The target was a bacterial dissimilatory siroheme-sulfite reductase gamma subunit-like protein.

Target sequence: MGYTIVALKEKIMEMYPEITQHGISVGLTFDEEKNAYIVKFEKGGQELITHLEKKDADDCMNNIKCVYLGVQVGQFIKNFQERK

Starting antibody Fv, numbered sequentially along each chain: VH: QVQLVESGGGVVRPGRSLRLSCAASGFTFSSYAMNWVRQAPGKGLEWVAYISSNGSLKYYRDSVKGRFTISRDDSKNTLYLQMNSLRTEDTAVYYCAREYSLLGLVDGGIVDMGVWGLGTTVTVSS VL: DIVMTQSPLSLSVTPGEPASISCRSSQSLQSSRGIVLLDWYLQKPGHSPQLLIYLDGLRASGVPDRFSGSGSGTEYTLKISRVEAEDVGVYYCMQILEYPLTFGQGTKLEIK

The two are predicted to dock like this:
């Protein structure tokens, strides 16, 4: 089903409350070549860009499986706290 | 100033084709997703089609799927709607509208539907 | 598809009095964070639509604070605290949860 990119962003923010807790901004766009969403995490002029496969996004939006971004968000927060 | 201007409307018979254009100015066109929204005479708004900022993702309402094609040419800052096999129920004013698309946007989500064109009229009649 | 149902479909308001327009969705548009994936638009007579309220509570640039949006679950309300002559037109809610994007039928606001 064709959820909006804003609905996907909201789902990500729901699943990973640490994004808001650490003041991290999230941006999304779709990359057809990779069949994936480009996910950008941003705080204080630093950014991390990663990909969320369309299948994984679809599974999450359909409440099937939503485990793929936790490691990425966790690592991004850790990098900020370590002041890389 | 941010501006969208549609063109290409007209009066055609059922089964014919039209191509609508939407010329964008005053913003970085390639950074935004775009929509077509239509309004039949005396009726409400009806979303028609969507195209992502890089053109890779397209959605259509069911009643136009297979007949209409949304596209964009970023080098010309222009959005298009190719309308084939037109039917009388396609009669409407067609608006282009800028939607949420920017990577890195923060806080509150999408406000992009705040930029609408003036509309172009399509009349499909025998 | 998510069906959006507006009420009333028409209302007449004396200038300076409040107005309230309701919108109901066939499924919840509200996230667990309290964000409502819903916009409000105004189409003044002879004009293109304009965004009034996005995400059910945030006013678009230049929109007066007499306009407010609220709601939860499947029920949402646009309120105008003191109607002015420039507020005449047709108000639409639109869900932004999934495609196809869907509008309510519109609520025509007139001045008595």
């Amino acid at each position: 089903m064709g959820y909006t990119i804003v609905a996907l962003k909201e789902k990500i923010m729901e699943m990973y409350p640490e994004i808001t807790q650490h003041g991290i901004s999230v941006g999304l766009t779709f990359d057809e070549e990779k069949n994936a969403y480009i996910v950008k995490f941003e705080k204080g002029g630093q950014e991390l860009i990663t990909h969320l496969e369309k299948k994984d996004a679809d599974d999450c939006m359909n409440n099937i499986k939503c485990v793929y971004l936790g490691v990425q968000v966790g690592q991004f927060i850790k990098n900020f706290q370590e002041r890389k | 100033q941010v501006q969208l201007v549609e063109s290409g409307g007209g009066v055609v018979r059922p089964g014919r084709s039209l191509r609508l254009s939407c010329a964008a100015s005053g913003f970085t066109f390639s950074s935004y997703a775009m929509n077509w929204v239509r309004q039949a005479p005396g009726k409400g708004l009806e979303w028609v089609a969507y195209i992502s900022s890089n053109g890779s993702l397209k959605y259509y309402r069911d009643s136009v799927k297979g007949r209409f094609t949304i596209s964009r040419d970023d080098s010309k800052n222009t959005l298009y709607l190719q309308m084939n096999s037109l039917r009388t129920e396609d009669t409407a004013v067609y608006y282009c509208a800028r939607e949420y698309s920017l990577l890195g946007l923060v806080d509150g989500g999408i406000v992009d539907m705040g930029v609408w064109g003036l509309g172009t009229t399509v009349t499909v009649s025998s | 598809d998510i069906v959006m149902t507006q009420s009333p479909l028409s209302l007449s308001v004396t200038p300076g009095e409040p107005a309230s327009i309701s919108c109901r969705s066939s499924q919840s548009l509200q996230s667990s964070r309290g964000i409502v994936l819903l916009d409000w638009y105004l189409q003044k007579p002879g004009h293109s639509p304009q965004l009034l309220i996005y995400l059910d509570g945030l006013r678009a640039s230049g929109v007066p604070d007499r306009f407010s949006g609220s709601g939860s679950g499947t029920e949402y309300t646009l309120k105008i605290s003191r109607v002015e002559a420039e507020d005449v037109g047709v108000y639409y809610c639109m869900q932004i949860l999934e495609y196809p994007l869907t509008f309510g039928q519109g609520t025509k606001l007139e001045i008595k």

All structures and outcomes here are computed predictions, and none has been tested experimentally.

The first candidate carried light-chain Ser31His in CDR-L1, where the serine hydrogen-bonded to target Glu10 and lay against both Glu10 and Glu14. The substitution was predicted to be unfavorable. The variant could not be placed on the target with confidence, so its contacts were unknown. An imidazole ring was probably too bulky for a site that suited a small hydroxyl, and the starting design remained the current lead.

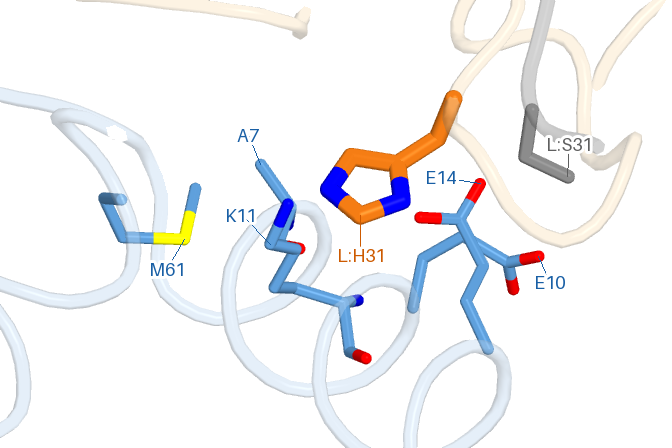
Light-chain Ser31His overlaid on the earlier pose near target Glu10 and Glu14, with the old side chain gray, the new one orange and target residues blue. Throughout, dashed lines are the polar contacts of just the one model drawn; a bond that most other predictions lack is treated as absent in the text.

Light-chain Ile35Leu, in the same loop, altered a side chain that rested against target Glu10. The prediction showed no appreciable change from the current lead, and isoleucine stayed. Leucine made the same contact, suggesting that either isomer could cover the glutamate's aliphatic stem in this background.

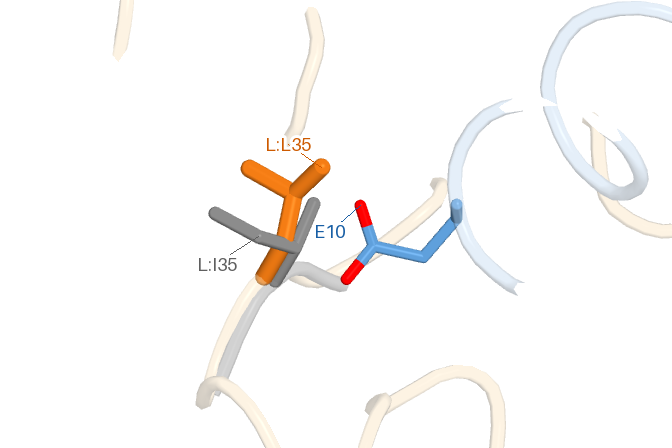
Light-chain Ile35Leu beside target Glu10.

Next came light-chain Glu98Thr in CDR-L3, where the glutamate only grazed target Gly2, Tyr3 and Thr4. Carrying threonine, the antibody was expected to bind much like the current lead, which was retained. Thr98 brushed the same residues and target Met1, while light-chain Ile96 lost its packing against target Val6. Removing the charge apparently achieved little by itself.

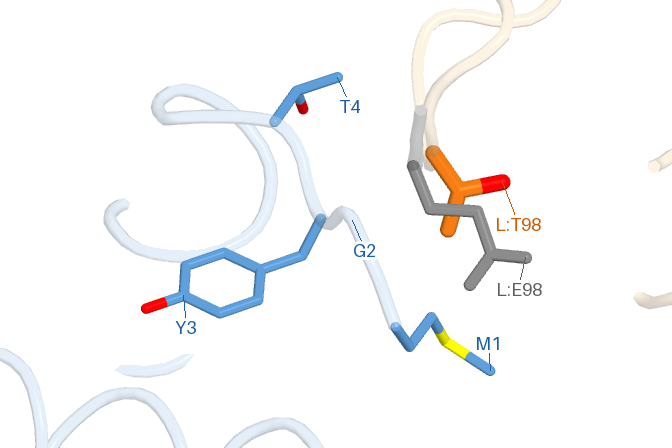
Light-chain Glu98Thr with target Met1 through Thr4.

Light-chain Tyr99Asn replaced a residue that lay against target Tyr3 and Thr4 and shared a main-chain hydrogen bond with Gly2. The computed effect was unfavorable, and tyrosine was kept. No reliable binding geometry emerged. Asparagine could in principle make the same backbone bond, so the likely cost was the aromatic surface that helped hold the target's N-terminus in place.

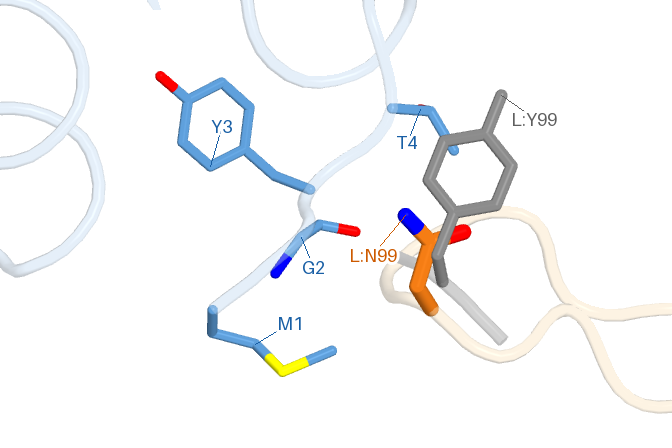
Light-chain Tyr99Asn overlaid on the earlier pose beside target Met1 through Thr4.

Light-chain Glu98Leu returned to the glutamate that skimmed target Gly2 through Thr4. This candidate was a predicted improvement and became the current lead. Leucine packed against target Met1 and Tyr3, although heavy-chain Ser56 lost its hydrogen bond to the target Phe30 backbone and light-chain Ile96 came off target Val6. Since threonine had not helped, the gain probably came from a longer hydrophobic side chain reaching the methionine and the aromatic ring.

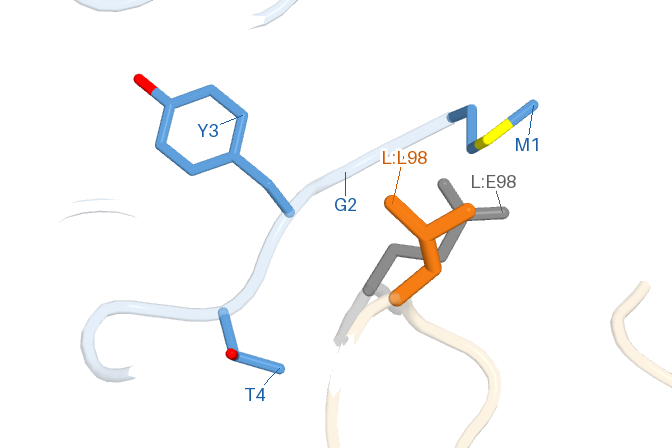
Light-chain Glu98Leu with target Met1 through Thr4.

Light-chain Ile35Leu was then tried with Leu98 in place, the isoleucine still leaning on target Glu10. Carrying it, the antibody was predicted to bind worse than the current lead, so it was dropped. Leucine again met Glu10, and the contacts did not explain why a previously neutral substitution now carried a cost.

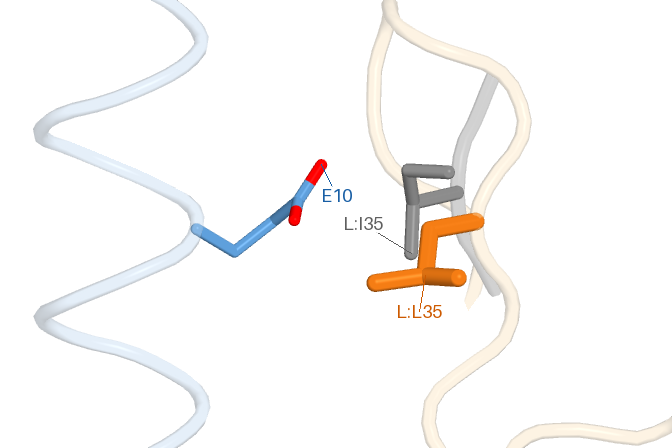
Light-chain Ile35Leu next to target Glu10.

The next candidate combined heavy-chain Ile110Ser with light-chain Leu98Tyr. The isoleucine, in CDR-H3, had no persistent target contact, while the leucine lay against target Met1 and Tyr3. The pair was predicted to be favorable, and both entered the current lead. The antibody shifted on the target: Tyr98 packed against target Gly2 and Tyr3, and Ser110 lightly touched target Ile5 and Val6. Heavy-chain Ser56 regained its bond to the target Phe30 backbone, and heavy-chain Asp107 met target Gly27. A flat ring may have suited the exposed glycine backbone, or the smaller serine may have let CDR-H3 settle closer, but neither substitution was tried alone.

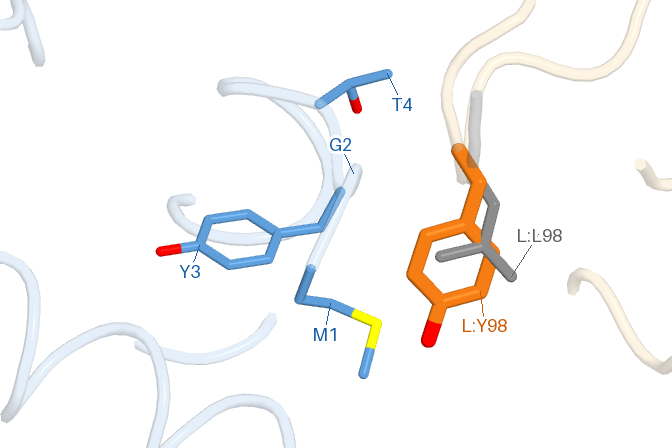
Light-chain Leu98Tyr with target Met1 through Thr4.

Heavy-chain Val111Ala was paired with light-chain Ile35Lys, changing residues that contacted target Val6 and Glu10, respectively. The result was a computed regression from the current lead, and neither was kept. Ala111 lay against target Thr4 instead, and heavy-chain Asp107 left target Gly27. Lys35 still touched Glu10 but formed no salt bridge despite its complementary charge. Losing branched hydrophobic bulk at either position could have been responsible.

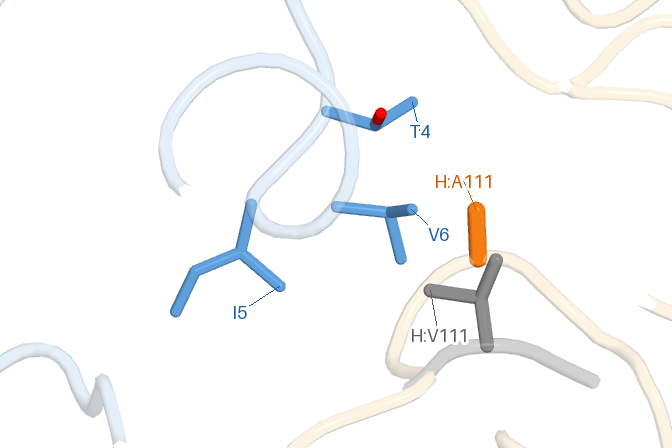
Heavy-chain Val111Ala with target Thr4, Ile5 and Val6.

Light-chain Leu55Arg changed a CDR-L2 residue in glancing contact with target Val6. With arginine there, the antibody was expected to bind about as well as the current lead, which stood. Arginine was just as marginally engaged with Val6, and heavy-chain Asp107 lost its contact with target Gly27. The position seemed peripheral enough to leave a charge in solvent.

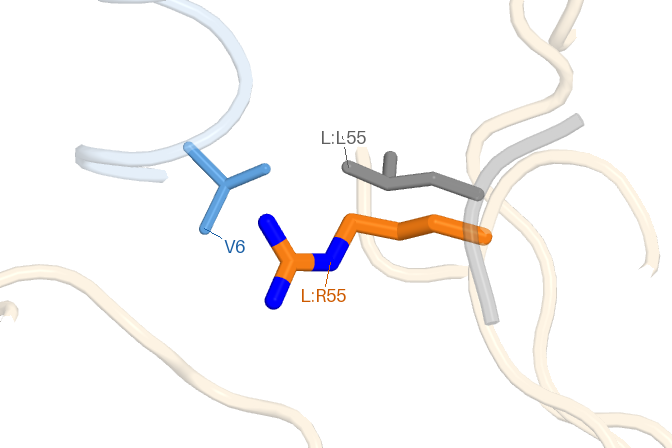
Light-chain Leu55Arg near target Val6.

Light-chain Leu97Thr altered a CDR-L3 residue whose main chain hydrogen-bonded to both the backbone and side chain of target Thr4. The modelled effect was unfavorable, and leucine stayed. Those bonds survived, while heavy-chain Val111 gained contact with target Thr4 and heavy-chain Asp107 parted from target Gly27. The contacts gave no clear explanation, though a beta-branched residue may have suited the loop's conformation less well.

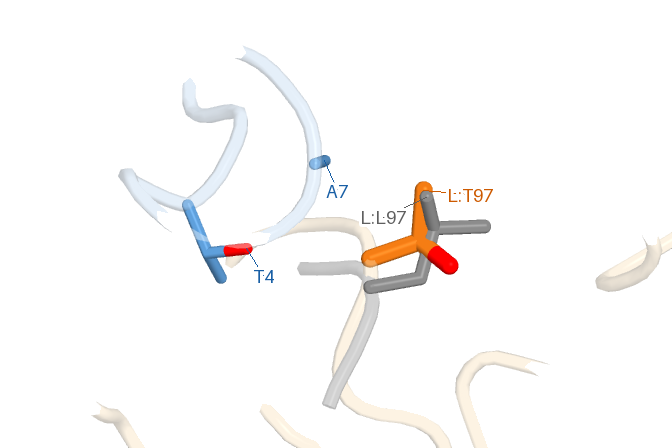
Light-chain Leu97Thr with target Thr4 and Ala7.

Heavy-chain Ser110Arg came together with light-chain Ser32Thr. Ser110 grazed target Ile5 and Val6, and Ser32 hydrogen-bonded to target Glu14 through its backbone and hydroxyl. The prediction was essentially unchanged from the current lead, so both serines remained. Arg110 stayed at the margin, while Thr32 preserved the bonds and added packing against Glu14, as one might expect of a conservative exchange.

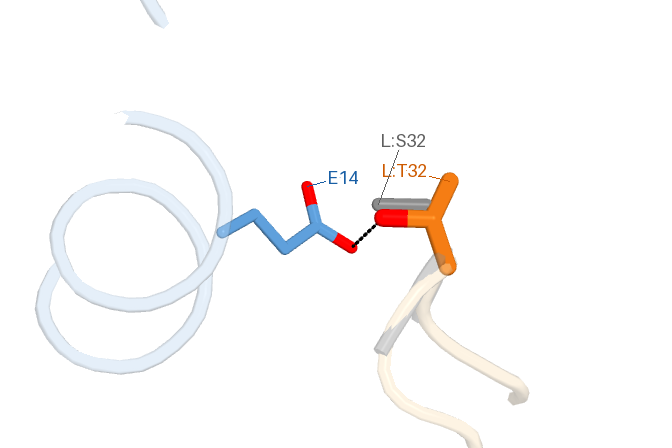
Light-chain Ser32Thr beside target Glu14.

Another pair joined heavy-chain Val106Thr, at a CDR-H3 position without lasting target contact, to light-chain Ser32Arg, at the serine bonded to target Glu14. Carrying both, the antibody was predicted to bind like the current lead, and neither was adopted. Thr106 remained unengaged. Arg32 kept the backbone bond and lay along Glu14 without a salt bridge. Packing was lost between heavy-chain Asp107 and target Gly27, and between light-chain Arg33 and target Glu10. Light-chain position 32 appeared to work mainly through its backbone.

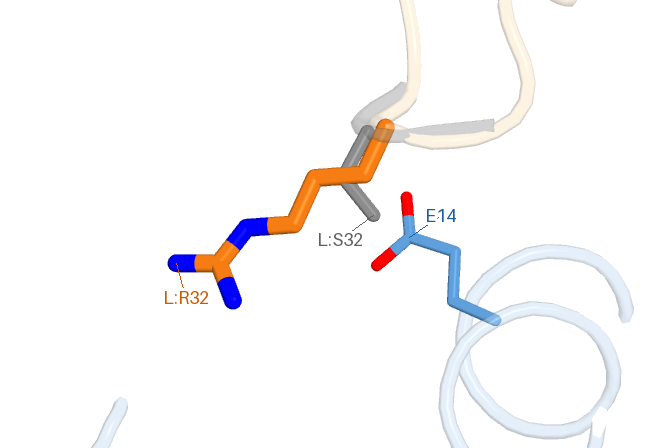
Light-chain Ser32Arg beside target Glu14.

Light-chain Leu97Pro revisited the residue whose main chain held target Thr4. It was computed to be unfavorable and was set aside. The hydrogen bonds persisted, heavy-chain Val111 picked up target Thr4, and light-chain Leu37 moved from target Ala7 to Glu10. Both proline and threonine had kept the bonds yet fared worse, which suggested that leucine helped shape the surrounding loops.

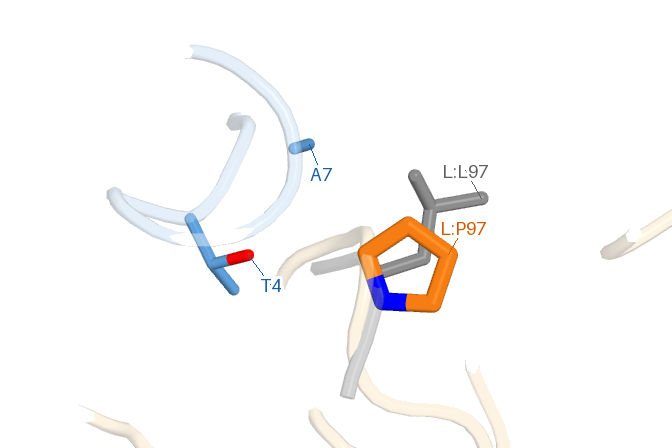
Light-chain Leu97Pro with target Thr4 and Ala7.

Heavy-chain Ser56Gly removed a CDR-H2 side chain that hydrogen-bonded to the target Phe30 backbone and rested against Glu32. No real change from the current lead was predicted, and serine was retained. Glycine only skimmed Glu32, and heavy-chain Asp107 lost target Gly27. The serine's bond was perhaps worth little because water could replace it.

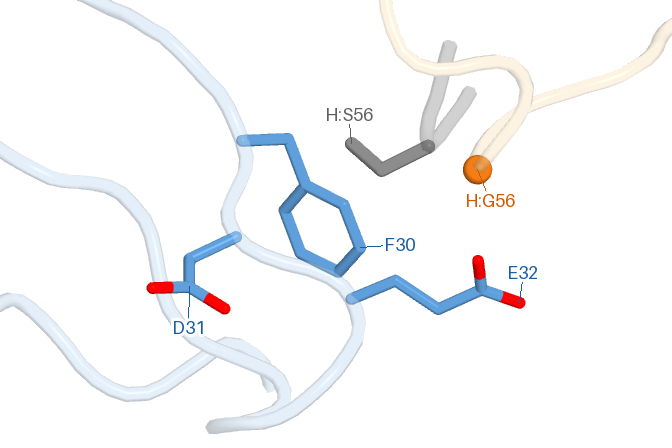
Heavy-chain Ser56Gly with target Phe30, Asp31 and Glu32.

Heavy-chain Gly109Asp added a side chain in CDR-H3, where glycine made only faint contact with target Ile5, Val6 and Lys9. Carrying aspartate, the antibody was predicted to bind better, and it became the current lead. Asp109 packed against target Ile5 and formed a main-chain hydrogen bond with Leu28 on a target strand. Heavy-chain Asp107 traded target Gly27 for a salt bridge with Lys40. Light-chain Arg33 gained a hydrogen bond to target Thr20 and lost its packing against Glu10, while light-chain Leu97 kept only its bond to the target Thr4 backbone. Asp109 itself made no salt bridge, so the benefit probably came from seating a less flexible loop against the strand.

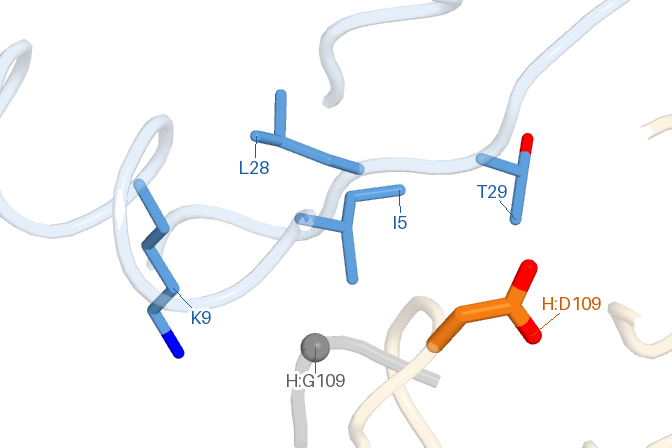
Heavy-chain Gly109Asp with target Ile5, Lys9, Leu28 and Thr29.

Light-chain Ser32Gln and Arg33Glu were introduced together. Ser32 hydrogen-bonded to target Glu14, while Arg33 formed a salt bridge with target Glu10, lay across Met13 and Glu14, and bonded to Thr20. The pair was predicted to be strongly unfavorable and was discarded. The antibody shifted, both new residues held only Glu14 through backbone bonds and packing, and light-chain Ser31 lost its hold on target Glu10 and Glu14. Reversing the charge beside an acidic helix was the likely cause, although glutamine's share could not be separated.

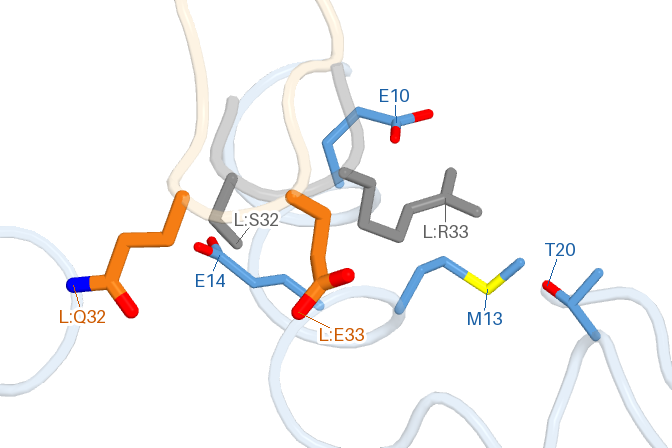
Light-chain Ser32Gln and Arg33Glu with target Glu10, Met13, Glu14 and Thr20.

Light-chain Arg33Asn changed only the arginine that spanned target Glu10, Met13, Glu14 and Thr20. It gave a large predicted regression from the current lead, and arginine stayed. Asparagine retained just the packing against Glu14, and light-chain Ser31 again lost both target glutamates. A neutral replacement was thus costly even without added repulsion, implying that arginine's charge and reach anchored this part of CDR-L1.

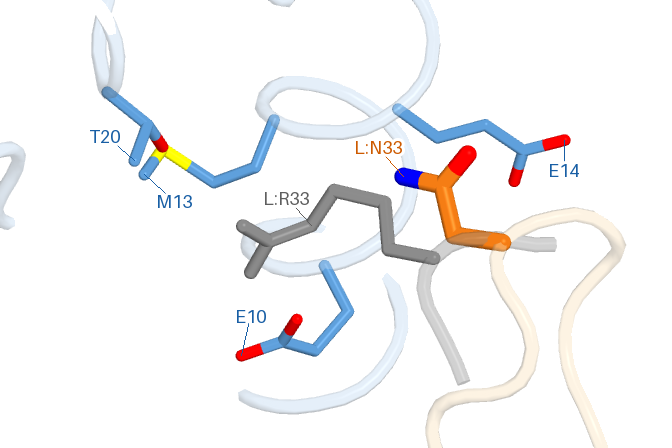
Light-chain Arg33Asn with target Glu10, Met13, Glu14 and Thr20.

Heavy-chain Ser56Gly was repeated in the Asp109 background, where the serine bonded to the target Phe30 backbone and packed against Phe30 and Glu32. With glycine, the antibody was expected to bind like the current lead, which was kept. Only slight contact with those residues remained, again suggesting that this side chain was dispensable.

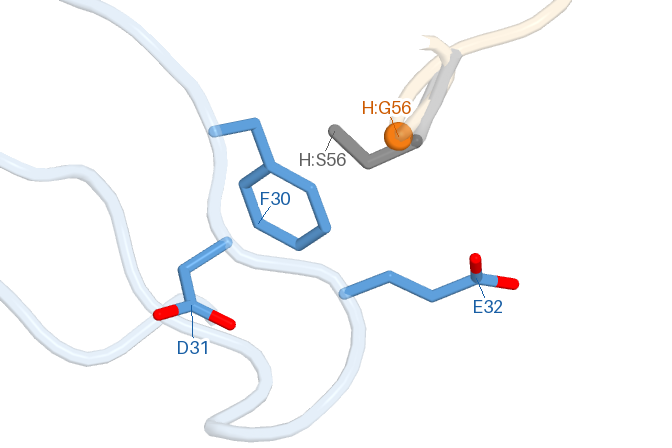
Heavy-chain Ser56Gly near target Phe30, Asp31 and Glu32.

The best design overall carried heavy-chain Gly109Asp and Ile110Ser with light-chain Glu98Tyr. Its interface was modelled with confidence, and it was predicted to bind far better than the starting antibody.

Final sequence: VH: QVQLVESGGGVVRPGRSLRLSCAASGFTFSSYAMNWVRQAPGKGLEWVAYISSNGSLKYYRDSVKGRFTISRDDSKNTLYLQMNSLRTEDTAVYYCAREYSLLGLVDGDSVDMGVWGLGTTVTVSS VL: DIVMTQSPLSLSVTPGEPASISCRSSQSLQSSRGIVLLDWYLQKPGHSPQLLIYLDGLRASGVPDRFSGSGSGTEYTLKISRVEAEDVGVYYCMQILYYPLTFGQGTKLEIK

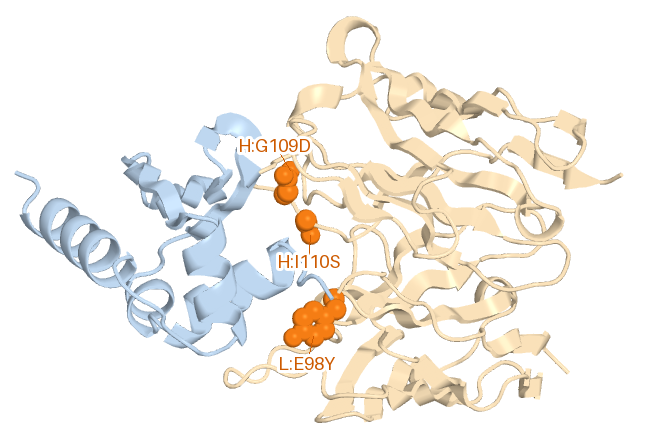
The final complex, with the target pale blue, the antibody pale orange and the side chains that differ from the start as orange spheres.

Taken together, the predictions favored a binder that engaged the target's acidic helix, its N-terminus and a nearby strand. At target Glu10 and Glu14, they favored a long, positive arginine at light-chain position 33, supported by a small hydroxyl at 31 and isoleucine at 35. Along target Met1 through Thr4, they favored backbone hydrogen bonds from CDR-L3, with leucine at light-chain 97, a large hydrophobic or aromatic residue at 98 and tyrosine at 99. On the strand side, the preferred arrangement had heavy-chain Asp109 pairing with the target Leu28 backbone, heavy-chain Asp107 reaching target Lys40, and heavy-chain Asn54 and Leu57, which were never varied, holding target Phe30.

Light-chain positions 32 and 55 and heavy-chain positions 56, 106 and 110 appeared more permissive. The predictions argued most strongly against shortening and neutralizing light-chain Arg33 or reversing its charge. They also disfavored bulk at light-chain 31, loss of the ring at 99, threonine or proline at 97, and the combination of light-chain Lys35 with heavy-chain Ala111.